The target, a DUF1367 family protein from Burkholderiaceae: MPDLSFVVFNPPGHGQPYLVPSSAFDIKSVERLRWKHGDVITSEFRKPRSGPHHRQVFGGLLRFVFEAQERFDTPEALRCFLTLNTSFCIECVDQATGQVLRFPRSWSYREMDETEFKQLKEELLPVILKEFFPHEGIDWLKASVNQQAFMDGLMSFF

The starting design, a 64-residue minibinder: SHAKMIRKHFDLLVKAGMPLDFILEYLVRKTPNVFDELDEKEQKESLKVLEEVKKEIEELKKKQ

The predicted pose of the binder on its target:
Amino acid sequence: MPDLSFVVFNPPGHGQPYLVPSSAFDIKSVERLRWKHGDVITSEFRKPRSGPHHRQVFGGLLRFVFEAQERFDTPEALRCFLTLNTSFCIECVDQATGQVLRFPRSWSYREMDETEFKQLKEELLPVILKEFFPHEGIDWLKASVNQQAFMDGLMSFF
Amino acid sequence: SHAKMIRKHFDLLVKAGMPLDFILEYLVRKTPNVFDELDEKEQKESLKVLEEVKKEIEELKKKQ
């Protein structure tokens, strides 16, 4: 069974809290489970101490960048790409071929402490700027995205 | 505070390798947006940090 994370969704006026998948990866994982309206799902949940920082990265920064570009077609693909360009990778050696495979670490609350999360966030900024902000005639942002607005919005997370 | 934000953003953008003139233009452009809403103490601190950043940018340009 995949390890799933949820965020509590209960904005003012909502009436009651819902649990929603906390990342694009969790959304895809839930889709594979084929849950239907009316299904009863039971589980034990833990509330990690660093949840607000992780939610800010998932619910804010990642979505902000995802909505500004079309290079990657899912938030999880974008997350993997960004993470592979940070120090938060696992290197695996395929002993049959000698090739080194790089593997992005999960951003889940269970697998990353607060110090690691702060470091990841700080490493993400240069990756986002280098890979998406226009430079040397390369522009990976959607044509409809104003570059100054993107810069302003991006930096608001930092 | 606005002053701490200026310092933090400067350090992050330098580490990201952004062109120094771009960093200066960004920080200067952002200063007026909220500056008039700051109290006098925060205004002085923000201007002080901005001047410090300008000097650091000039020193970095000399090393290039």

The site is a largely hydrophobic patch formed by target Leu125, Pro126, Leu129, Phe133, Met151, Met155 and Phe158, together with the polar Gln148 and Asp152. Residues numbered above 100 always belong to the target, and the rest to the binder. The binder engages the site through helix 1, helix 2 and Met18 in the loop between them.

All structures and outcomes here come from computation, not from measurement. Each trial modifies the best design so far, called the reference, and is compared with it.

Trial 1 applies F22D to helix 2, where Phe22 rests against target Phe133 and Met151. With F22D in place, predicted binding is stronger than for the starting design, and the variant becomes the reference. Asp22 only grazes Phe133, while binder Met18 trades Leu129 for Met151, Glu25 gains a hydrogen bond to Gln148, and Leu12 leaves Leu125. Removing the bulky ring may let the binder settle more favorably.

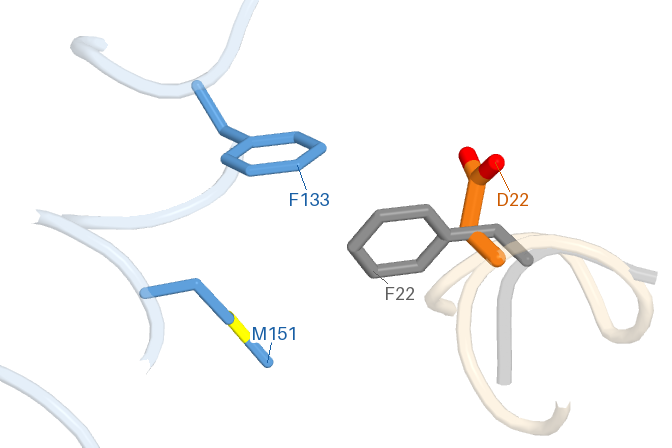
F22D beside target Phe133 and Met151, with the old side chain in gray, the new one in orange and target residues in blue. Dashes in these pictures mark polar contacts in a single prediction; only those that persist from model to model count as bonds in the text.

Trial 2 tests L13Y+K15N in helix 1. Leu13 lies against target Met151 and Met155, and Lys15 forms a salt bridge with Glu122. Due to these changes, the predicted interaction is severely undermined. No reliable binding pose emerges. A larger, more polar side chain may fit poorly against the methionines, but its effect cannot be separated from the loss of the lysine's charge.

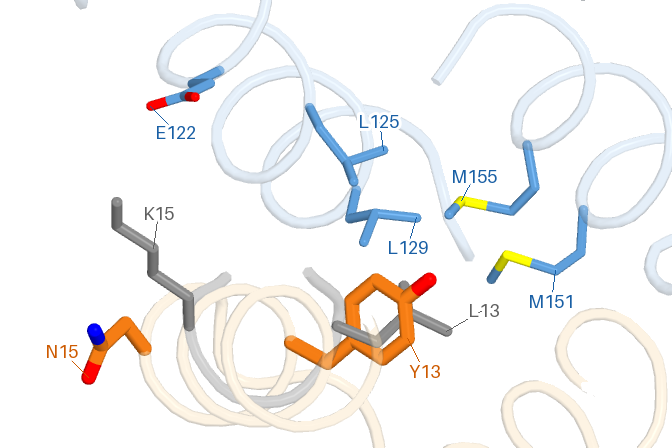
L13Y+K15N with target Glu122, Leu125, Leu129, Met151 and Met155.

Trial 3 makes K30H at a helix 2 lysine that lightly contacts target Asp152. The variant's modelled binding underperforms the reference. His30 keeps that marginal contact, while binder Leu12 gains Phe158 and Glu25 loses its hydrogen bond to Gln148. Histidine is shorter and mostly neutral, so it may complement the acidic Asp152 less well.

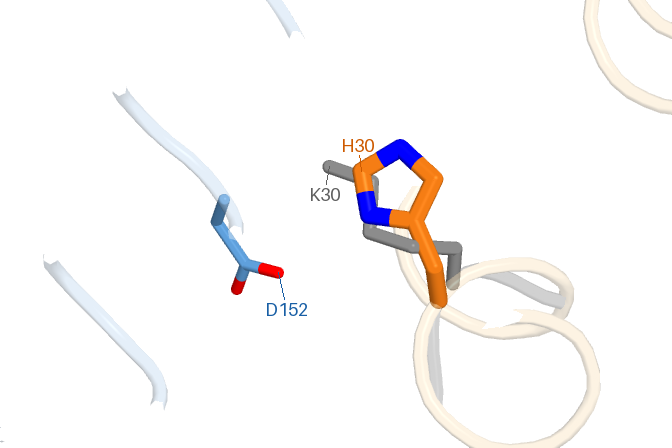
K30H beside target Asp152.

Trial 4 combines R29I+K30N in helix 2. Arg29 leans on target Gln148 and forms a salt bridge with Asp152, which Lys30 just reaches. For this variant, binding is predicted to deteriorate. Ile29 retains only the Gln148 contact, Asn30 hydrogen-bonds to both target residues, and Glu25 loses its bond to Gln148. The new bonds may not repay the removal of both positive charges near Asp152, although neither change is isolated.

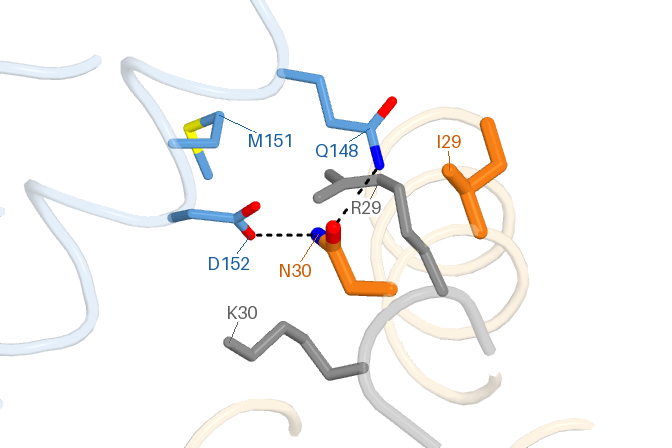
R29I+K30N with target Gln148, Met151 and Asp152.

Trial 5 introduces K15Y+Y26F. Lys15 pairs with target Glu122, and Tyr26 of helix 2 covers Met151 and Met155. The variant shows far poorer predicted binding and cannot be placed on the target with confidence. Loss of the salt bridge, loss of the tyrosine hydroxyl or added bulk at position 15 could each contribute.

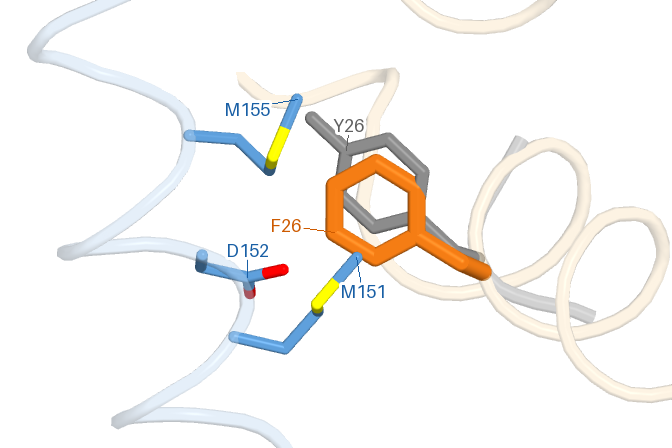
Y26F, with the variant laid onto the earlier design's pose, near target Met151, Asp152 and Met155.

Trial 6 makes K63A in helix 3, where Lys63 has no lasting contact with the target. The variant's computed affinity, set against the reference, comes out about even, and the change is not kept. Ala63 also stays clear of the target, which probably explains the tolerance.

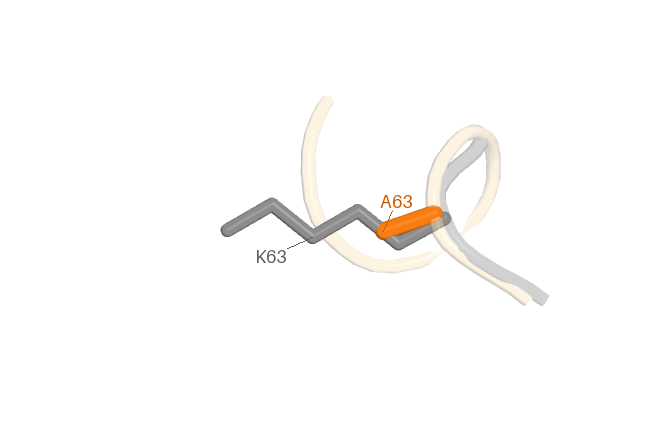
K63A, with no target residue close enough to draw.

Trial 7 tests E25K+R29K in helix 2. Glu25 hydrogen-bonds to target Gln148, while Arg29 contacts Gln148 and pairs with Asp152. With both lysines in place, predicted binding is about the same as for the reference, which is retained. Lys25 disengages and Lys29 keeps only Gln148. Binder Tyr26 gains contact with Gln148 and a hydrogen bond to Asp152, and Asp22 settles onto Phe133, possibly offsetting those losses.

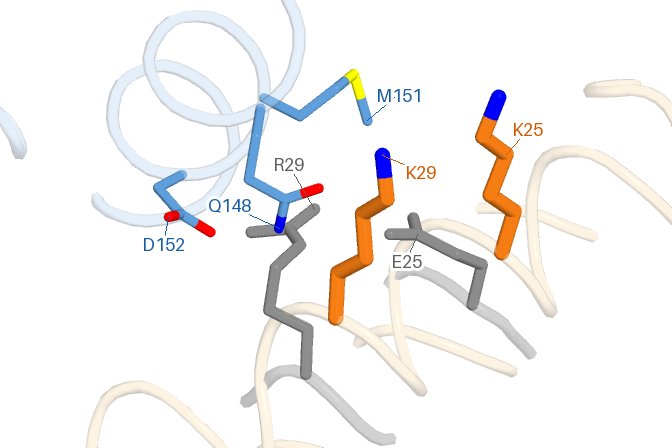
E25K+R29K with target Gln148, Met151 and Asp152.

Trial 8 applies E25H alone, again replacing the glutamate that bonds to target Gln148. Due to E25H, the modelled interaction is undermined. His25 only brushes Gln148. The preceding variant loses the same hydrogen bond at no net cost, so the contacts do not fully explain this result.

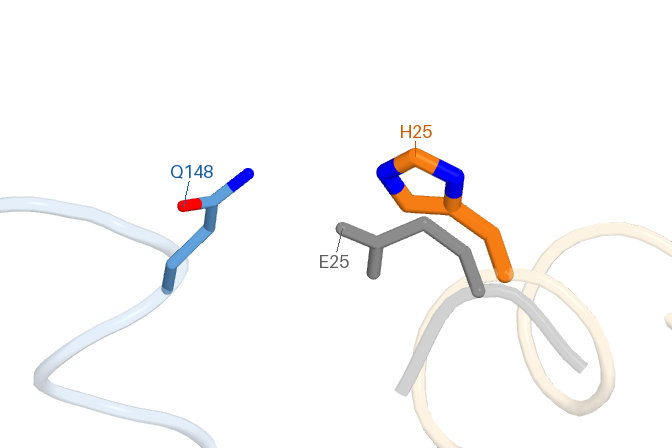
E25H beside target Gln148.

Trial 9 makes D22G, removing a side chain that only grazes target Phe133. The variant's predicted binding parallels the reference, and Asp22 stays. Gly22 has no stable target contact. This suggests that the benefit of F22D comes from removing phenylalanine more than from anything aspartate adds.

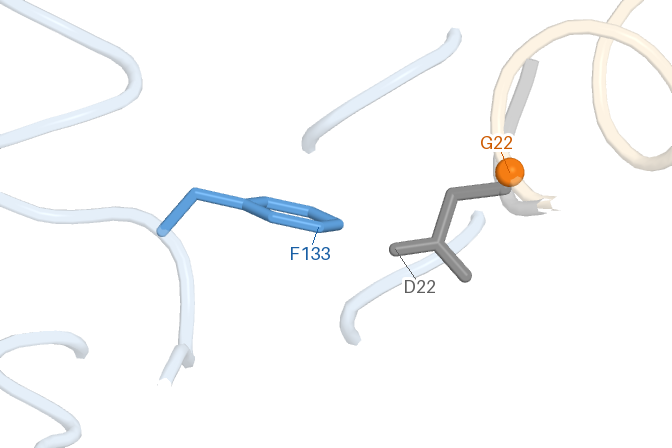
D22G beside target Phe133.

Trial 10 introduces R29N at the arginine that lies along target Gln148 and pairs with Asp152. For this variant, binding is expected to improve, and the reference becomes F22D+R29N. Asn29 makes only slight contact with Gln148, and both the salt bridge and the Glu25 hydrogen bond disappear. In exchange, binder Tyr26 forms a backbone hydrogen bond with Gln148, Met18 regains Leu129, and Asp22 rests on Phe133. A compact polar residue may allow closer seating that is worth more than the salt bridge.

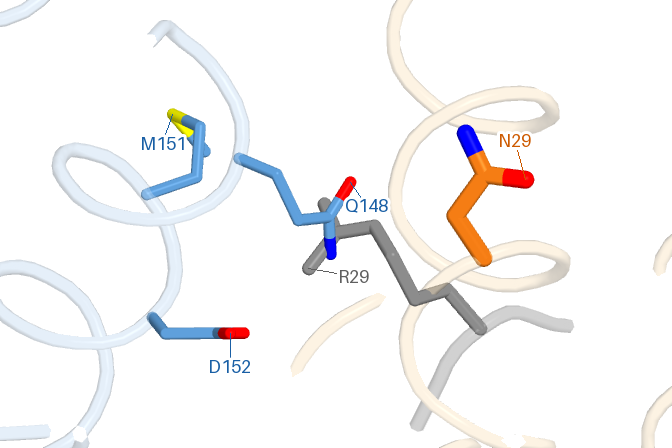
R29N with target Gln148, Met151 and Asp152.

Trial 11 combines E25N+P32A in helix 2. Glu25 now only skims target Gln148, and Pro32 has no persistent target contact. The variant shows better predicted binding, and both changes join the reference. The new residues contact the target no more than the old ones, and binder Tyr26 loses a hydrogen bond to Asp152, so the contacts do not account for the gain. Alanine may support the helix better than proline, but neither change can be credited alone.

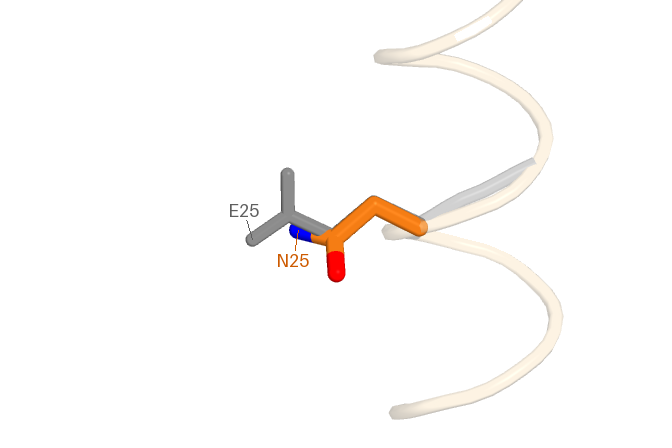
E25N, with no target residue near enough to show.

Trial 12 tests H9R+A16L in helix 1. His9 lies against target Met155 and hydrogen-bonds to its backbone, while Ala16 sits on Leu125 and Pro126. The variant's computed affinity comes out far behind the reference. Both new residues preserve these contacts and binder Leu12 gains Leu125, but Lys8 loses its hydrogen bond to the Phe158 backbone, Met18 leaves Leu129, and Tyr26 no longer rests on Gln148. Added bulk at either position may shift the binder.

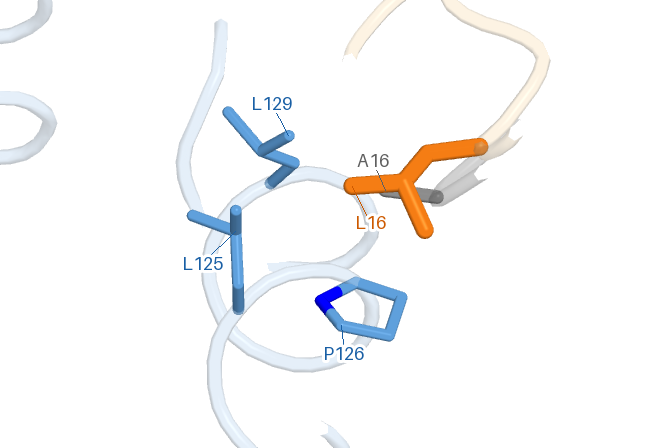
A16L with target Leu125, Pro126 and Leu129.

Trial 13 makes R7Q at a helix 1 position with no sustained target contact. With R7Q in place, modelled binding is about the same as for the reference, and the change is dropped. Gln7 likewise finds no partner, so the charge here appears to matter little.

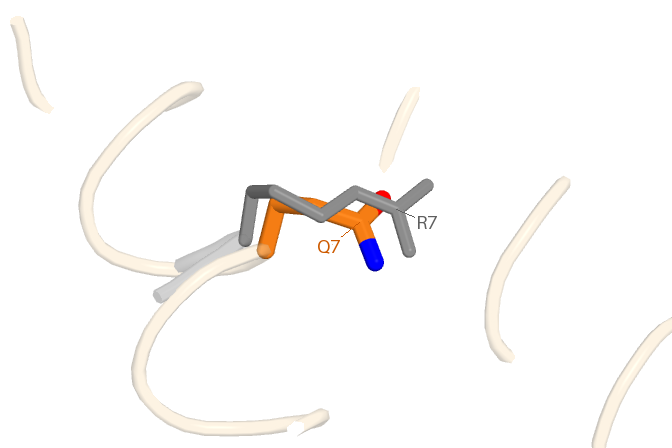
R7Q, with no target residue within drawing distance.

Trial 14 isolates A16L, at the alanine that meets target Leu125 and Pro126. Due to this change alone, the predicted interaction is greatly undermined. Leu16 touches the same pair, and binder Leu12 and Asn29 gain contact with Leu125 and Gln148 respectively, but Met18 again loses Leu129. The space seems to suit a methyl group, with leucine propping the surfaces apart. A16L could therefore explain trial 12 without any penalty from H9R.

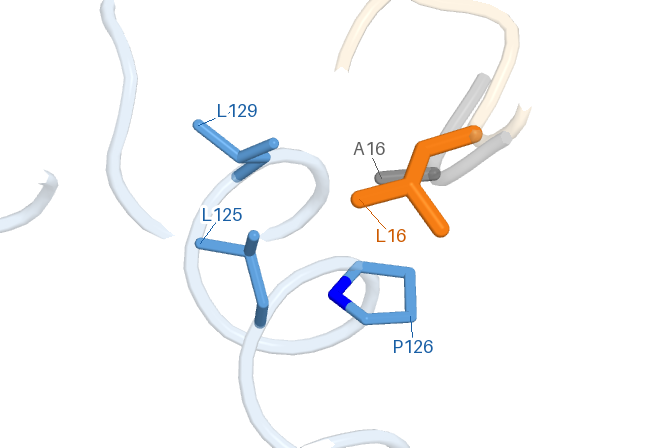
A16L as a single change, beside target Leu125, Pro126 and Leu129.

Trial 15 introduces H9Y+D22E. His9 contacts target Met155 and bonds to its backbone, and Asp22 rests on Phe133. For this variant, binding is predicted to deteriorate. Tyr9 and Glu22 reproduce those interactions, and binder Tyr26 adds a hydrogen bond to Asp152. Both replacements are larger, but the contacts reveal neither the cause nor which change is responsible.

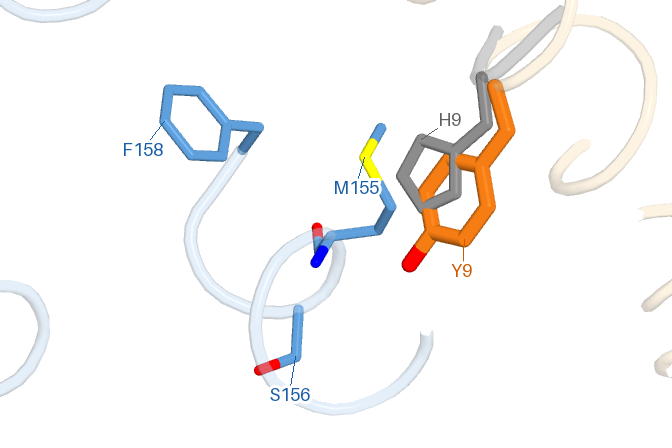
H9Y with target Met155, Ser156 and Phe158.

Trial 16 makes V28T in helix 2, where Val28 does not steadily engage the target. The variant shows essentially unchanged predicted binding and is not adopted. Thr28, similar in shape to valine, also stays off the interface. New hydrogen bonds from binder Tyr26 to Asp152 and from Asn29 to Gln148 bring no evident benefit.

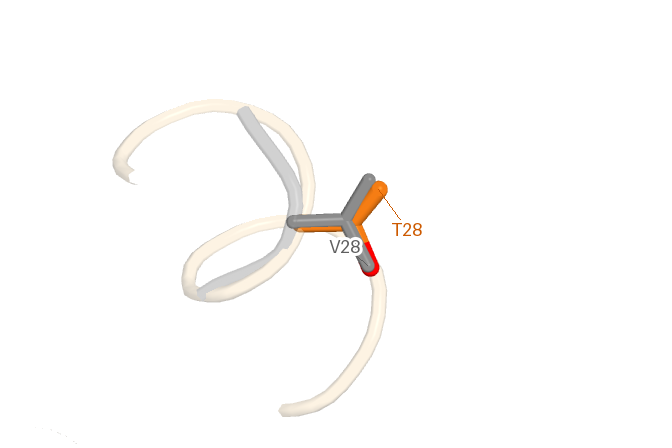
V28T, with no target residue close enough to appear.

Trial 17 tests K8Y+N33Y. Lys8 in helix 1 hydrogen-bonds to the backbone of target Phe158, and Asn33 in helix 2 just reaches Gln148. The variant's predicted affinity, set against the reference, comes out behind. Tyr8 keeps the backbone bond and Tyr33 lies against Gln148, but binder His9 loses its bond to the Met155 backbone. Either ring might disturb the fit, and the lysine's charge may be missed near the target's C-terminus.

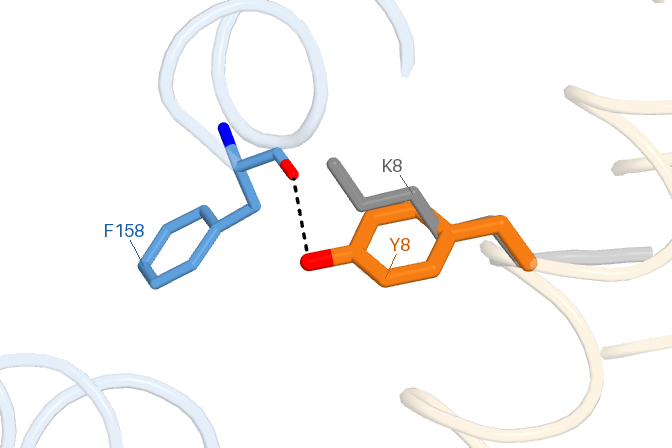
K8Y beside target Phe158.

Trial 18 applies L13W to the leucine nestled against target Met151 and Met155. With L13W in place, predicted binding is far weaker than for the reference. No dependable pose is found. Together with the tyrosine variant of trial 2, this suggests that the methionine surface leaves too little room for a large aromatic ring at position 13.

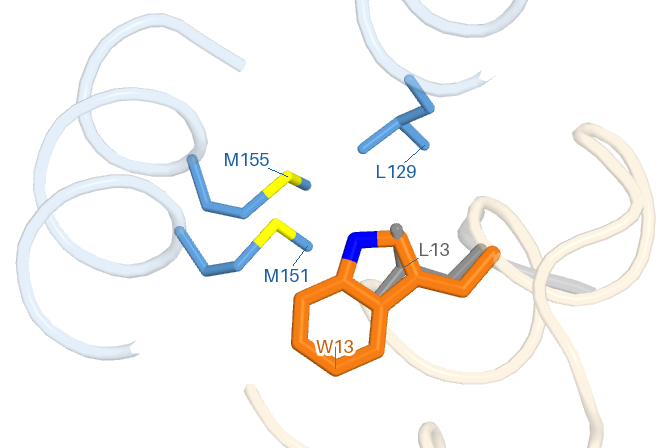
L13W with target Leu129, Met151 and Met155.

The best design is the reference established in trial 11, F22D+E25N+R29N+P32A. It has a confidently modelled interface and is predicted to bind far better than the starting design.

Its sequence: SHAKMIRKHFDLLVKAGMPLDDILNYLVNKTANVFDELDEKEQKESLKVLEEVKKEIEELKKKQ

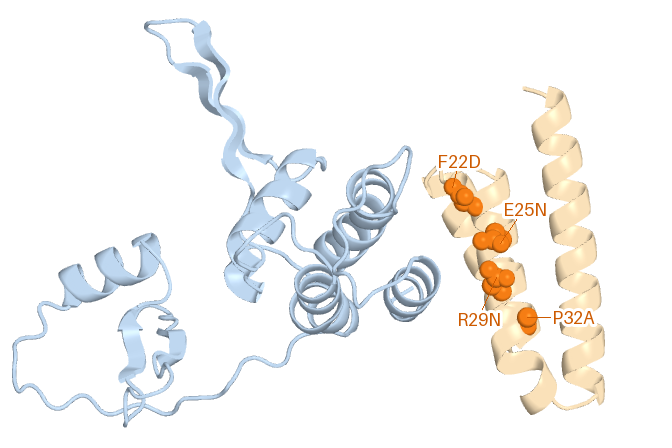
The whole final complex, with the target in pale blue, the binder in pale orange and side chains that differ from the start as orange spheres.

The predictions favor a binder that covers the hydrophobic patch with closely fitting side chains. Binder Leu12 and Leu13 supply aliphatic contact with Met155, and Leu13 also meets Met151. A small Ala16 fits against Leu125 and Pro126, while the flexible Met18 spans Leu129, Phe133 and Met151. On helix 2, the aromatic Tyr26 lies across Gln148, Met151, Asp152 and Met155. Around this core, the favored design has hydrogen-bond donors at Lys8 and His9 for the target backbone at Phe158 and Met155, and a positive Lys30 that forms a salt bridge with Asp152. Lys15 is prudent to keep, although it is changed only in combinations, as are Lys8, His9 and Tyr26.

The predicted gains all arise in helix 2, from a small residue at position 22, a short polar one at 29, and the pairing of Asn25 with Ala32. Positions 7, 28 and 63 tolerate the changes tried. The predictions argue against histidine at 25 or 30, and most strongly against added bulk at 13 or 16. At this site, they appear to reward an uncrowded fit more than extra hydrogen bonds or larger hydrophobic groups.